# Design review: a nanobody against truncated hemoglobin

The target was a truncated hemoglobin from Cyclobacteriaceae.

Target sequence: MNEFQTVYQAIGEEKIKELAKYFYEGVAQNEALRALYPSDLEAAEERLFLFLLQVFGGPTTYSEQRGHPRLRMRHLEWAIDDNMRNHWLSTMFTAMDKISVEQNIKELMMSYFVKVANHMINQ

Starting nanobody, numbered sequentially along the chain: EVQLVESGGGLVQPGRSLTLSCAASGFTVSSNLMGWYRQAPGKQRELVAAILRGTTVYADSVKGRFTISRDNAKNSIYLQMNSLRPEDTALYYCAATLSSSGRTYWGQGTQVTVSS

Predicted structure:
């Protein structure tokens, strides 16, 4: 099924860009989540896109622009309390459902998002 | 009115199994994001498993031991928990995020205690 070493290699930049787009469409739809984000959602979308590219094995532009190679999800403004982390996960899962990728790769990406969200809870 | 009612919790010995159930009303489980969360004493609530249409996802700590499933006819979801460990002890919550509003609804929780 997978002859690629990374999610980026398997699905490409365009699918990751679509994911970031659908995520922020969901943020815009949910007033409670929208209030947690800066007024410029296009800039936030670009940051998420670059982060996802790097996390899934693509270009390291996100780290290079921020000047720190040990970037974590702490720059995403979503892990303040249980309710907001759940909204972030739900919005991300809904966005994942809209992209056309192979089922096992979709499940692998969603598992990563669960790991990140659960890690942020335990800090 | 959206309601989620969990059941099936209890006290079990390590290595045993439990099945949690969540009966939903006020929406259909088949078209919405459904999930199980748990909150252990002194910890924050964490996602355990979720299902949206044909896609399931699990926390690493439960992969291979827990299975989420959906029964559309009963408008319910389940969590089959096998090979239970003391660290699985928690209050387990059913959750639904409705695609129509983006809102998440929670059940009251059902206690699972794994102890000798």
């Amino acid at each position: 099924m997978n002859e690629f070493q990374t999610v980026y290699q398997a699905i490409g930049e365009e699918k990751i860009k679509e994911l970031a787009k659908y995520f922020y469409e969901g943020v815009a739809q949910n007033e409670a989540l929208r209030a947690l984000y800066p007024s410029d959602l296009e800039a936030a979308e670009e940051r998420l896109f670059l982060f996802l590219l790097q996390v899934f094995g693509g270009p390291t532009t996100y780290s290079e622009q921020r000047g720190h190679p040990r970037l974590r999800m702490r720059h995403l403004e979503w892990a303040i309390d249980d309710n907001m982390r759940n909204h972030w996960l739900s919005t991300m899962f809904t966005a994942m459902d809209k992209i056309s990728v192979e089922q096992n790769i979709k499940e692998l990406m969603m598992s990563y998002f669960v790991k990140v969200a659960n890690h942020m809870i335990n800090q | 009115e959206v309601q989620l009612v969990e059941s099936g919790g209890g006290l079990v010995q390590p290595g045993r199994s439990l099945t949690l159930s969540c009966a939903a009303s006020g929406f259909t489980v088949s078209s919405n994001l459904m999930g199980w969360y748990r909150q252990a004493p002194g910890k924050q609530r964490e996602l355990v498993a979720a299902i949206l249409r044909g896609t399931t996802v699990y926390a690493d700590s439960v992969k291979g031991r827990f299975t989420i499933s959906r029964d559309n006819a009963k408008n319910s979801i389940y969590l089959q928990m096998n090979s239970l460990r003391p660290e699985d002890t928690a209050l387990y919550y059913c959750a639904a995020t409705l695609s129509s509003s983006g809102r998440t609804y929670w059940g009251q929780g059902t206690q699972v205690t794994v102890s000798s």

All structures and binding effects described here were computed, and none was measured experimentally.

## CDR2 and CDR1 near the target's Phe93 and Asp97

The first step changed the binder's leucine 52 to isoleucine, in CDR2, where the leucine rested against the target's Asp97. The model suggested that affinity stayed about where it was, so the starting design remained the baseline. Ile52 kept that contact, as suited a similar side chain. The binder's Tyr37 and Thr104 lost hydrogen bonds to the target's Asn86, apparently at little cost.

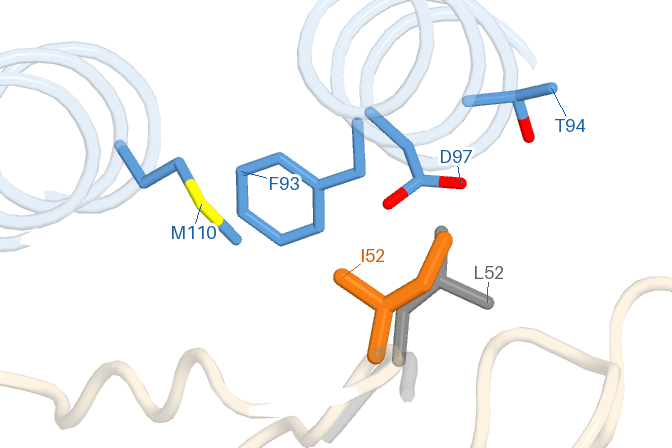
Leucine 52 to isoleucine, with the old side chain gray, the new one orange, and the target's Phe93, Thr94, Asp97 and Met110 blue. Dashes in these pictures mark polar contacts in a single prediction; a bond that most other predictions lack is treated as absent in the text.

Step 2 changed glycine 54 to isoleucine at a position that grazed the target's Gln103. The predicted effect on binding was unfavorable. Ile54 found no lasting contact, and the binder's Thr104 again lost its hydrogen bond. The loop may have needed glycine's backbone freedom.

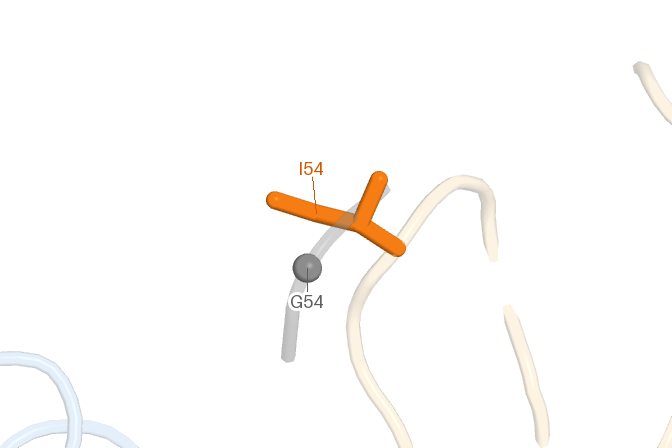
Glycine 54 to isoleucine, with no target residue near enough to draw.

Step 3 changed arginine 53 to lysine at a salt bridge with the target's Asp97. With this mutation, modelled binding stayed roughly level, and the baseline stood. Lys53 preserved the bridge, suggesting that either positive side chain could serve.

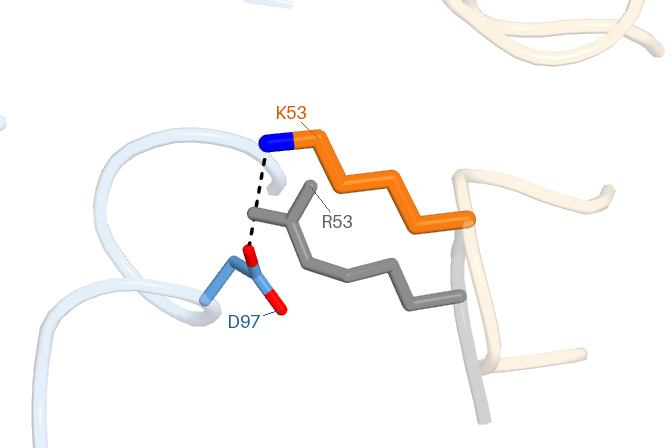
Arginine 53 to lysine beside the target's Asp97.

Step 4 changed leucine 33 to serine in CDR1, where the leucine lay against the target's Ser90 and Phe93. The computed change in binding was a decrease. Ser33 only brushed the target's Phe93 and Thr94, and new contacts elsewhere probably could not replace the lost hydrophobic cover over the aromatic ring.

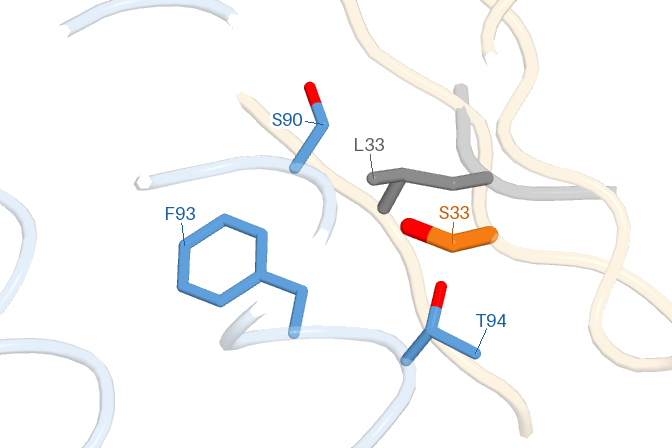
Leucine 33 to serine near the target's Ser90, Phe93 and Thr94.

## The loops along the target's helices

Step 5 combined glycine 54 to threonine, tyrosine 58 to arginine and threonine 104 to valine. Gly54 and Tyr58 had skimmed the target's Gln103 and Ser111, respectively, while Thr104 in CDR3 hydrogen-bonded to its Asn86. The model suggested lower affinity. The light contacts persisted, and Val104 lay against the target's Asn86 and His87 with no hydroxyl to offer. No single mutation could be blamed.

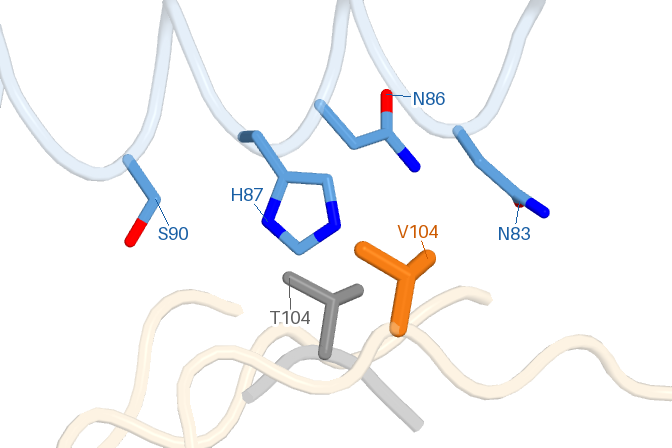
Threonine 104 to valine among the target's Asn83, Asn86, His87 and Ser90.

Step 6 changed arginine 53 to asparagine, valine 57 to leucine and threonine 104 to glutamine. On the target, Arg53 had paired with Asp97, Val57 had nestled among Phe93, Met110, Ser111 and Val114, and Thr104 had bonded to Asn86. The predicted effect was strongly unfavorable, and the binder could not be placed reliably. Lost charge and crowding were both plausible causes.

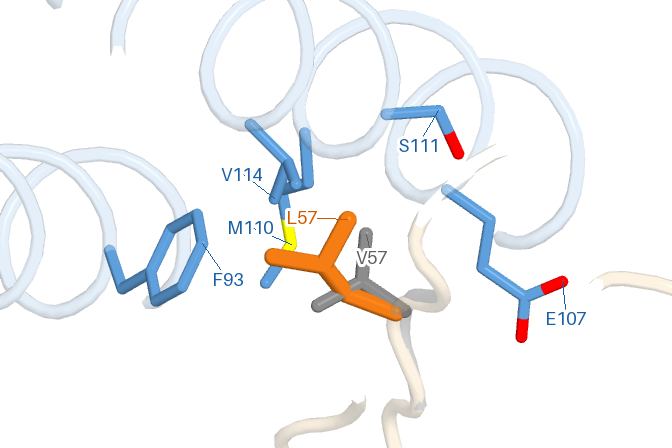
Valine 57 to leucine, overlaid on the baseline pose near the target's Phe93, Met110, Ser111 and Val114.

Step 7 changed leucine 33 to arginine, opposite the target's Ser90 and Phe93. With this mutation, modelled binding fell sharply, leaving no dependable structure. Together with the serine result, this suggested that the site needed a nonpolar side chain.

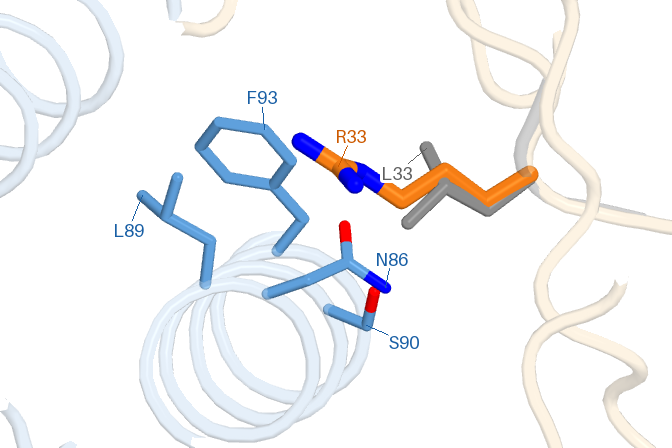
Leucine 33 to arginine, overlaid on the baseline pose by the target's Leu89, Ser90 and Phe93.

Step 8 changed serine 99 to aspartate, glycine 102 to isoleucine and threonine 104 to aspartate. Ser99 had no stable partner, the Gly102 backbone bonded to the target's Asn30, and Thr104 bonded to its Asn86. The computed change in binding was a large decrease. The pose was uncertain, so harm from added charge or bulk remained conjecture.

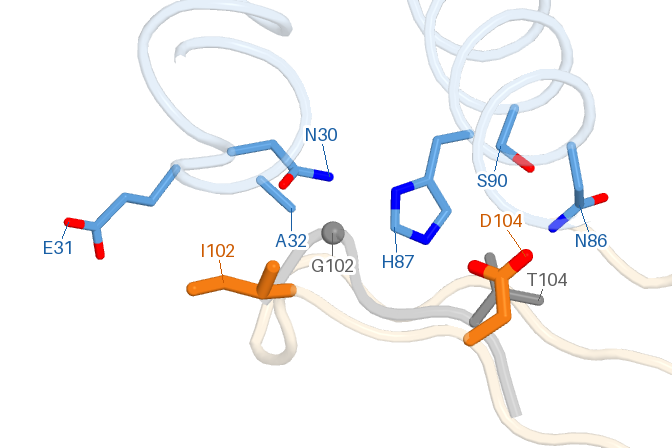
Threonine 104 to aspartate and glycine 102 to isoleucine, overlaid on the baseline pose near the target's Asn30, Asn86 and His87.

Step 9 combined alanine 50 to leucine, valine 57 to isoleucine and serine 99 to leucine. Ala50 had just reached the target's Phe93, Val57 sat against the same ring, and Ser99 was free. The model suggested much lower affinity and gave no trustworthy pose. Larger side chains may have overfilled the space around that ring, although none was tested alone.

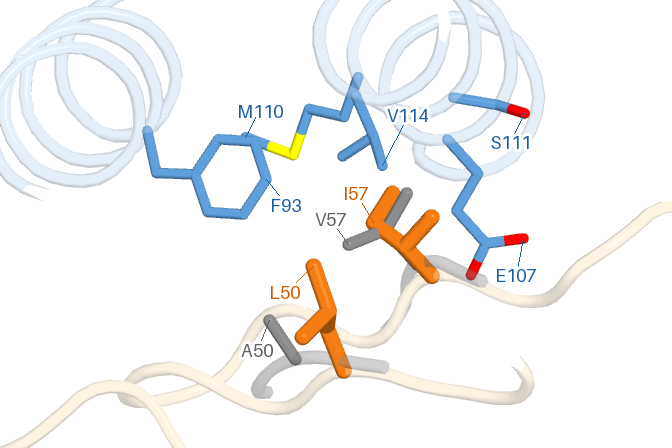
Valine 57 to isoleucine and alanine 50 to leucine near the target's Phe93, Met110 and Val114.

## CDR3 near the target's Asn86 and Asn30

Step 10 changed threonine 104 to proline at the hydrogen bond with the target's Asn86. The predicted effect was unfavorable. Pro104 touched the target's Asn83, Asn86 and His87 without that bond. Because earlier steps had lost the bond harmlessly, proline's constrained backbone may also have mattered.

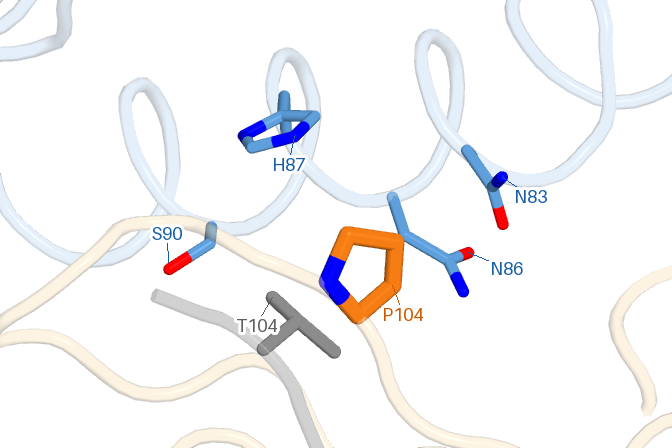
Threonine 104 to proline beside the target's Asn83, Asn86 and His87.

Step 11 changed serine 99 to tyrosine, serine 100 to asparagine and glycine 102 to aspartate. Only the glycine had held a steady contact, through its backbone to the target's Asn30. With these mutations, modelled binding went down. The placement was too uncertain for contacts to explain why.

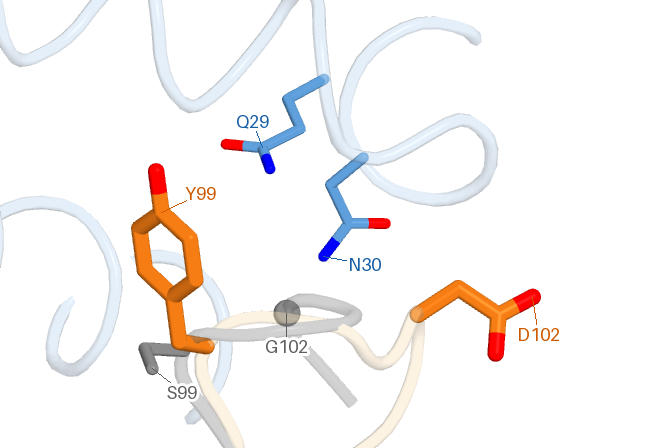
Glycine 102 to aspartate and serine 99 to tyrosine, overlaid on the baseline pose by the target's Gln29 and Asn30.

Step 12 changed threonine 104 to arginine, again opposite the target's Asn86. The computed change in binding was a steep decrease, with no reliable pose. A long, charged side chain probably fitted poorly where compact threonine had sat.

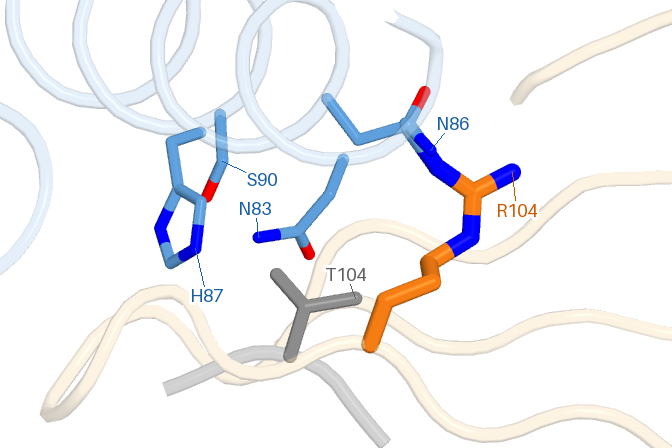
Threonine 104 to arginine near the target's Asn83, Asn86 and His87.

## CDR2 near the target's Asp97 and Glu107

Step 13 changed leucine 52 to glutamate at its contact with the target's Asp97. The model suggested far lower affinity and could not settle on a complex. Repulsion between neighboring carboxylates was a likely reason.

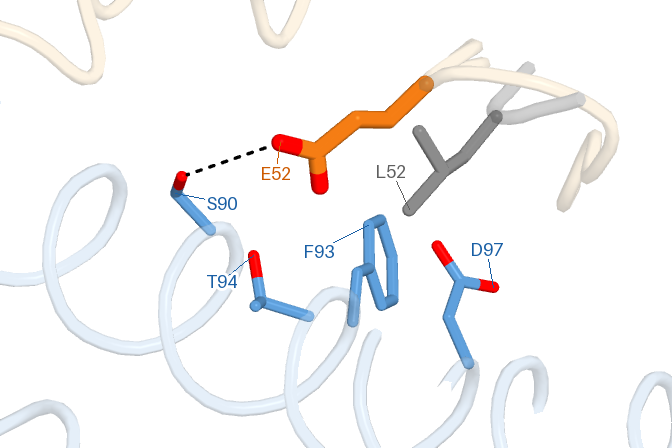
Leucine 52 to glutamate by the target's Phe93, Thr94 and Asp97.

Step 14 changed threonine 56 to lysine, where the threonine grazed the target's Glu107. The predicted effect was essentially neutral, and the baseline was retained. Lys56 made the same faint contact without a salt bridge, so a nearby opposite charge was apparently not enough.

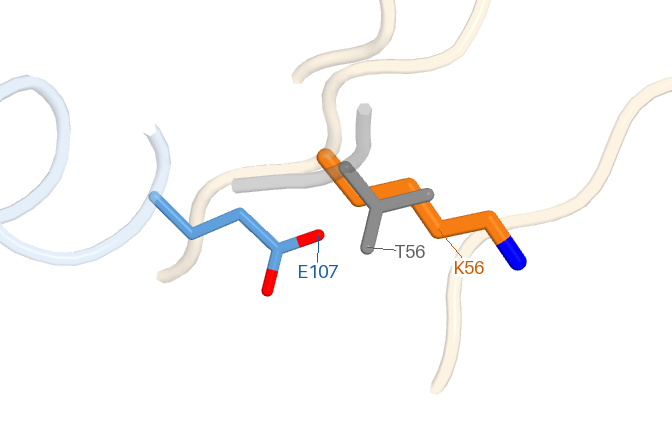
Threonine 56 to lysine beside the target's Glu107.

Step 15 changed leucine 52 to phenylalanine, again where the leucine met the target's Asp97. With this mutation, modelled binding went up, and the variant became the baseline. Phe52 spanned the target's Phe93, Thr94 and Asp97, its broad ring probably covering the helix better than leucine or isoleucine. Elsewhere, the binder's Arg45 reached the target's Asp82, while Trp106 and the Ser101 backbone gained hydrogen bonds to the target's Asn83 and Asn30, respectively.

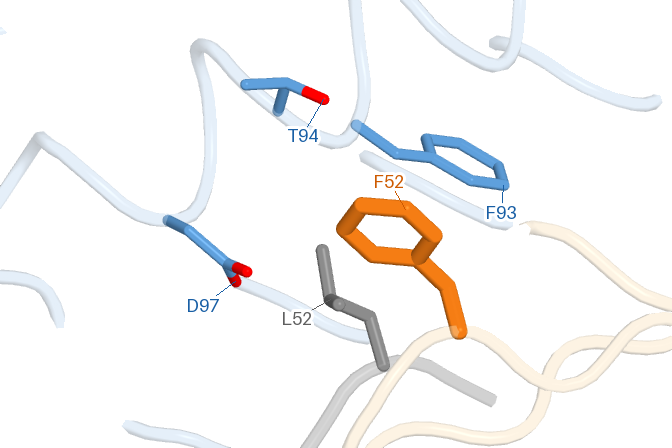
Leucine 52 to phenylalanine by the target's Phe93, Thr94 and Asp97.

## CDR3 and CDR2 across the helical face

Step 16 changed glycine 102 to phenylalanine. In the Phe52 baseline, this glycine's backbone bonded to the target's His87. The computed change in binding was a decrease. Phe102 kept the bond and leaned on the target's Gln29 and Asn30, but the binder's Ser101 lost its backbone bond. The ring may have disturbed the loop.

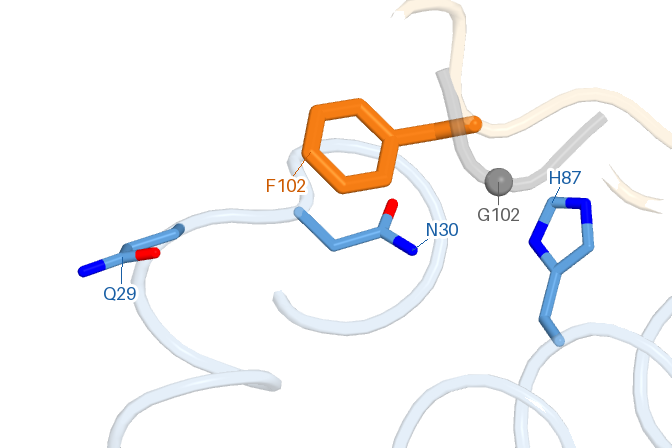
Glycine 102 to phenylalanine near the target's Gln29, Asn30 and His87.

Step 17 changed threonine 97 to isoleucine in CDR3, where the threonine now rested on the target's Asn86 and Ser90. The model suggested much lower affinity. Ile97 touched the same residues, and the binder's Ser101 again lost its bond. These contacts did not explain so large a drop.

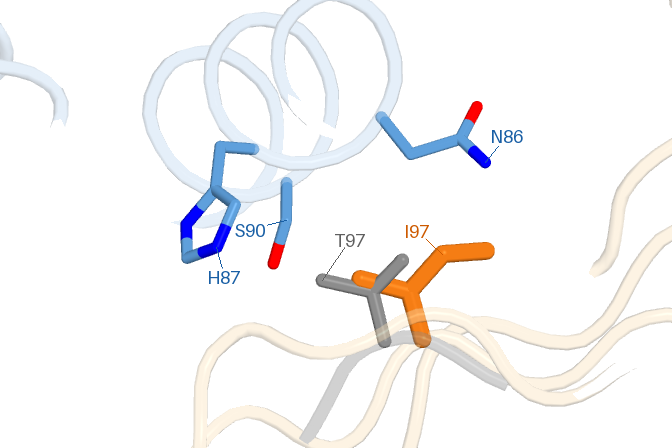
Threonine 97 to isoleucine beside the target's Asn86, His87 and Ser90.

Step 18 combined threonine 55 to serine, valine 57 to alanine and threonine 97 to valine. On the target, Thr55 had bonded to Gln103 and touched Glu107 and Met110, Val57 had met Met110 and Val114, and Thr97 had met Asn86 and Ser90. The predicted effect was favorable, and all three mutations entered the baseline.

Ser55 still engaged the target's Gln103 and Met110, Ala57 lay against its Met110 and Ser111, and Val97 kept threonine's partners. The binder's Gly54, Thr56 and Tyr58 gained backbone hydrogen bonds to the target's Gln103, Glu107 and Ser111, respectively. Smaller side chains may have let CDR2 settle closer, though no mutation could be credited alone. The binder's Ser101 bond vanished here too, making isoleucine's extra bulk a likelier cause of the previous result.

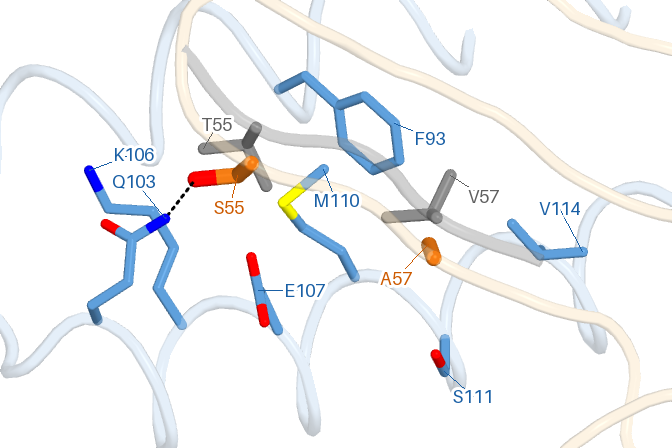
Threonine 55 to serine and valine 57 to alanine along the target's Gln103, Glu107, Met110 and Ser111.

Step 19 changed serine 101 to alanine, where the serine lightly touched the target's Asn30 and His87. With this mutation, modelled binding stayed about level, and the baseline stood. Ala101 had no persistent contact, suggesting that the hydroxyl had contributed little.

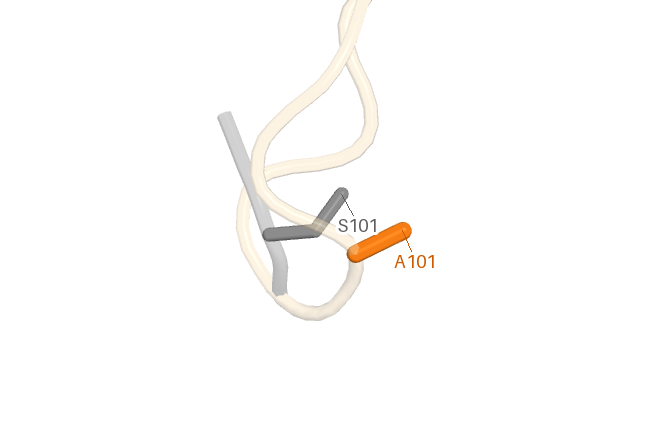
Serine 101 to alanine, with no target residue near enough to draw.

## The whole interface

The best design came from step 18 and carried Phe52, Ser55, Ala57 and Val97. It was predicted to bind far better than the starting nanobody, with a confidently modelled interface.

Final sequence: EVQLVESGGGLVQPGRSLTLSCAASGFTVSSNLMGWYRQAPGKQRELVAAIFRGSTAYADSVKGRFTISRDNAKNSIYLQMNSLRPEDTALYYCAAVLSSSGRTYWGQGTQVTVSS

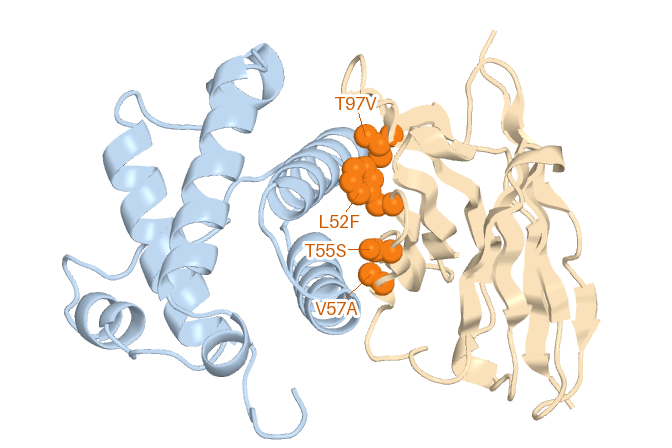
The final complex, with the target pale blue, the binder pale orange and the mutated side chains as orange spheres.

The predictions favored hydrophobic cover over the target's Phe93, supplied by leucine at binder position 33 and an aromatic ring at 52, beside a positive residue at 53 for the target's Asp97. They also favored a compact CDR2, with Gly54, Ser55 and Ala57, whose backbone could bond along the target's Gln103, Glu107 and Ser111. Around the target's Asn86, the preferred design used the modestly sized Val97 and Thr104, although the choices at 55, 57 and 97 were supported only as a set.

The binder's framework, never mutated, completed the interface. Tyr37, Trp106 and the Leu47 backbone hydrogen-bonded to the target's Asn86, Asn83 and Asn118, respectively, and Arg45 formed a salt bridge with its Asp82.

In the binder, the predictions argued against serine or arginine at 33, negative charge at 52, isoleucine at 97, proline or arginine at 104, and bulky replacements for Gly54 or Gly102. Less certainly, they also disfavored larger side chains at 50 and 57.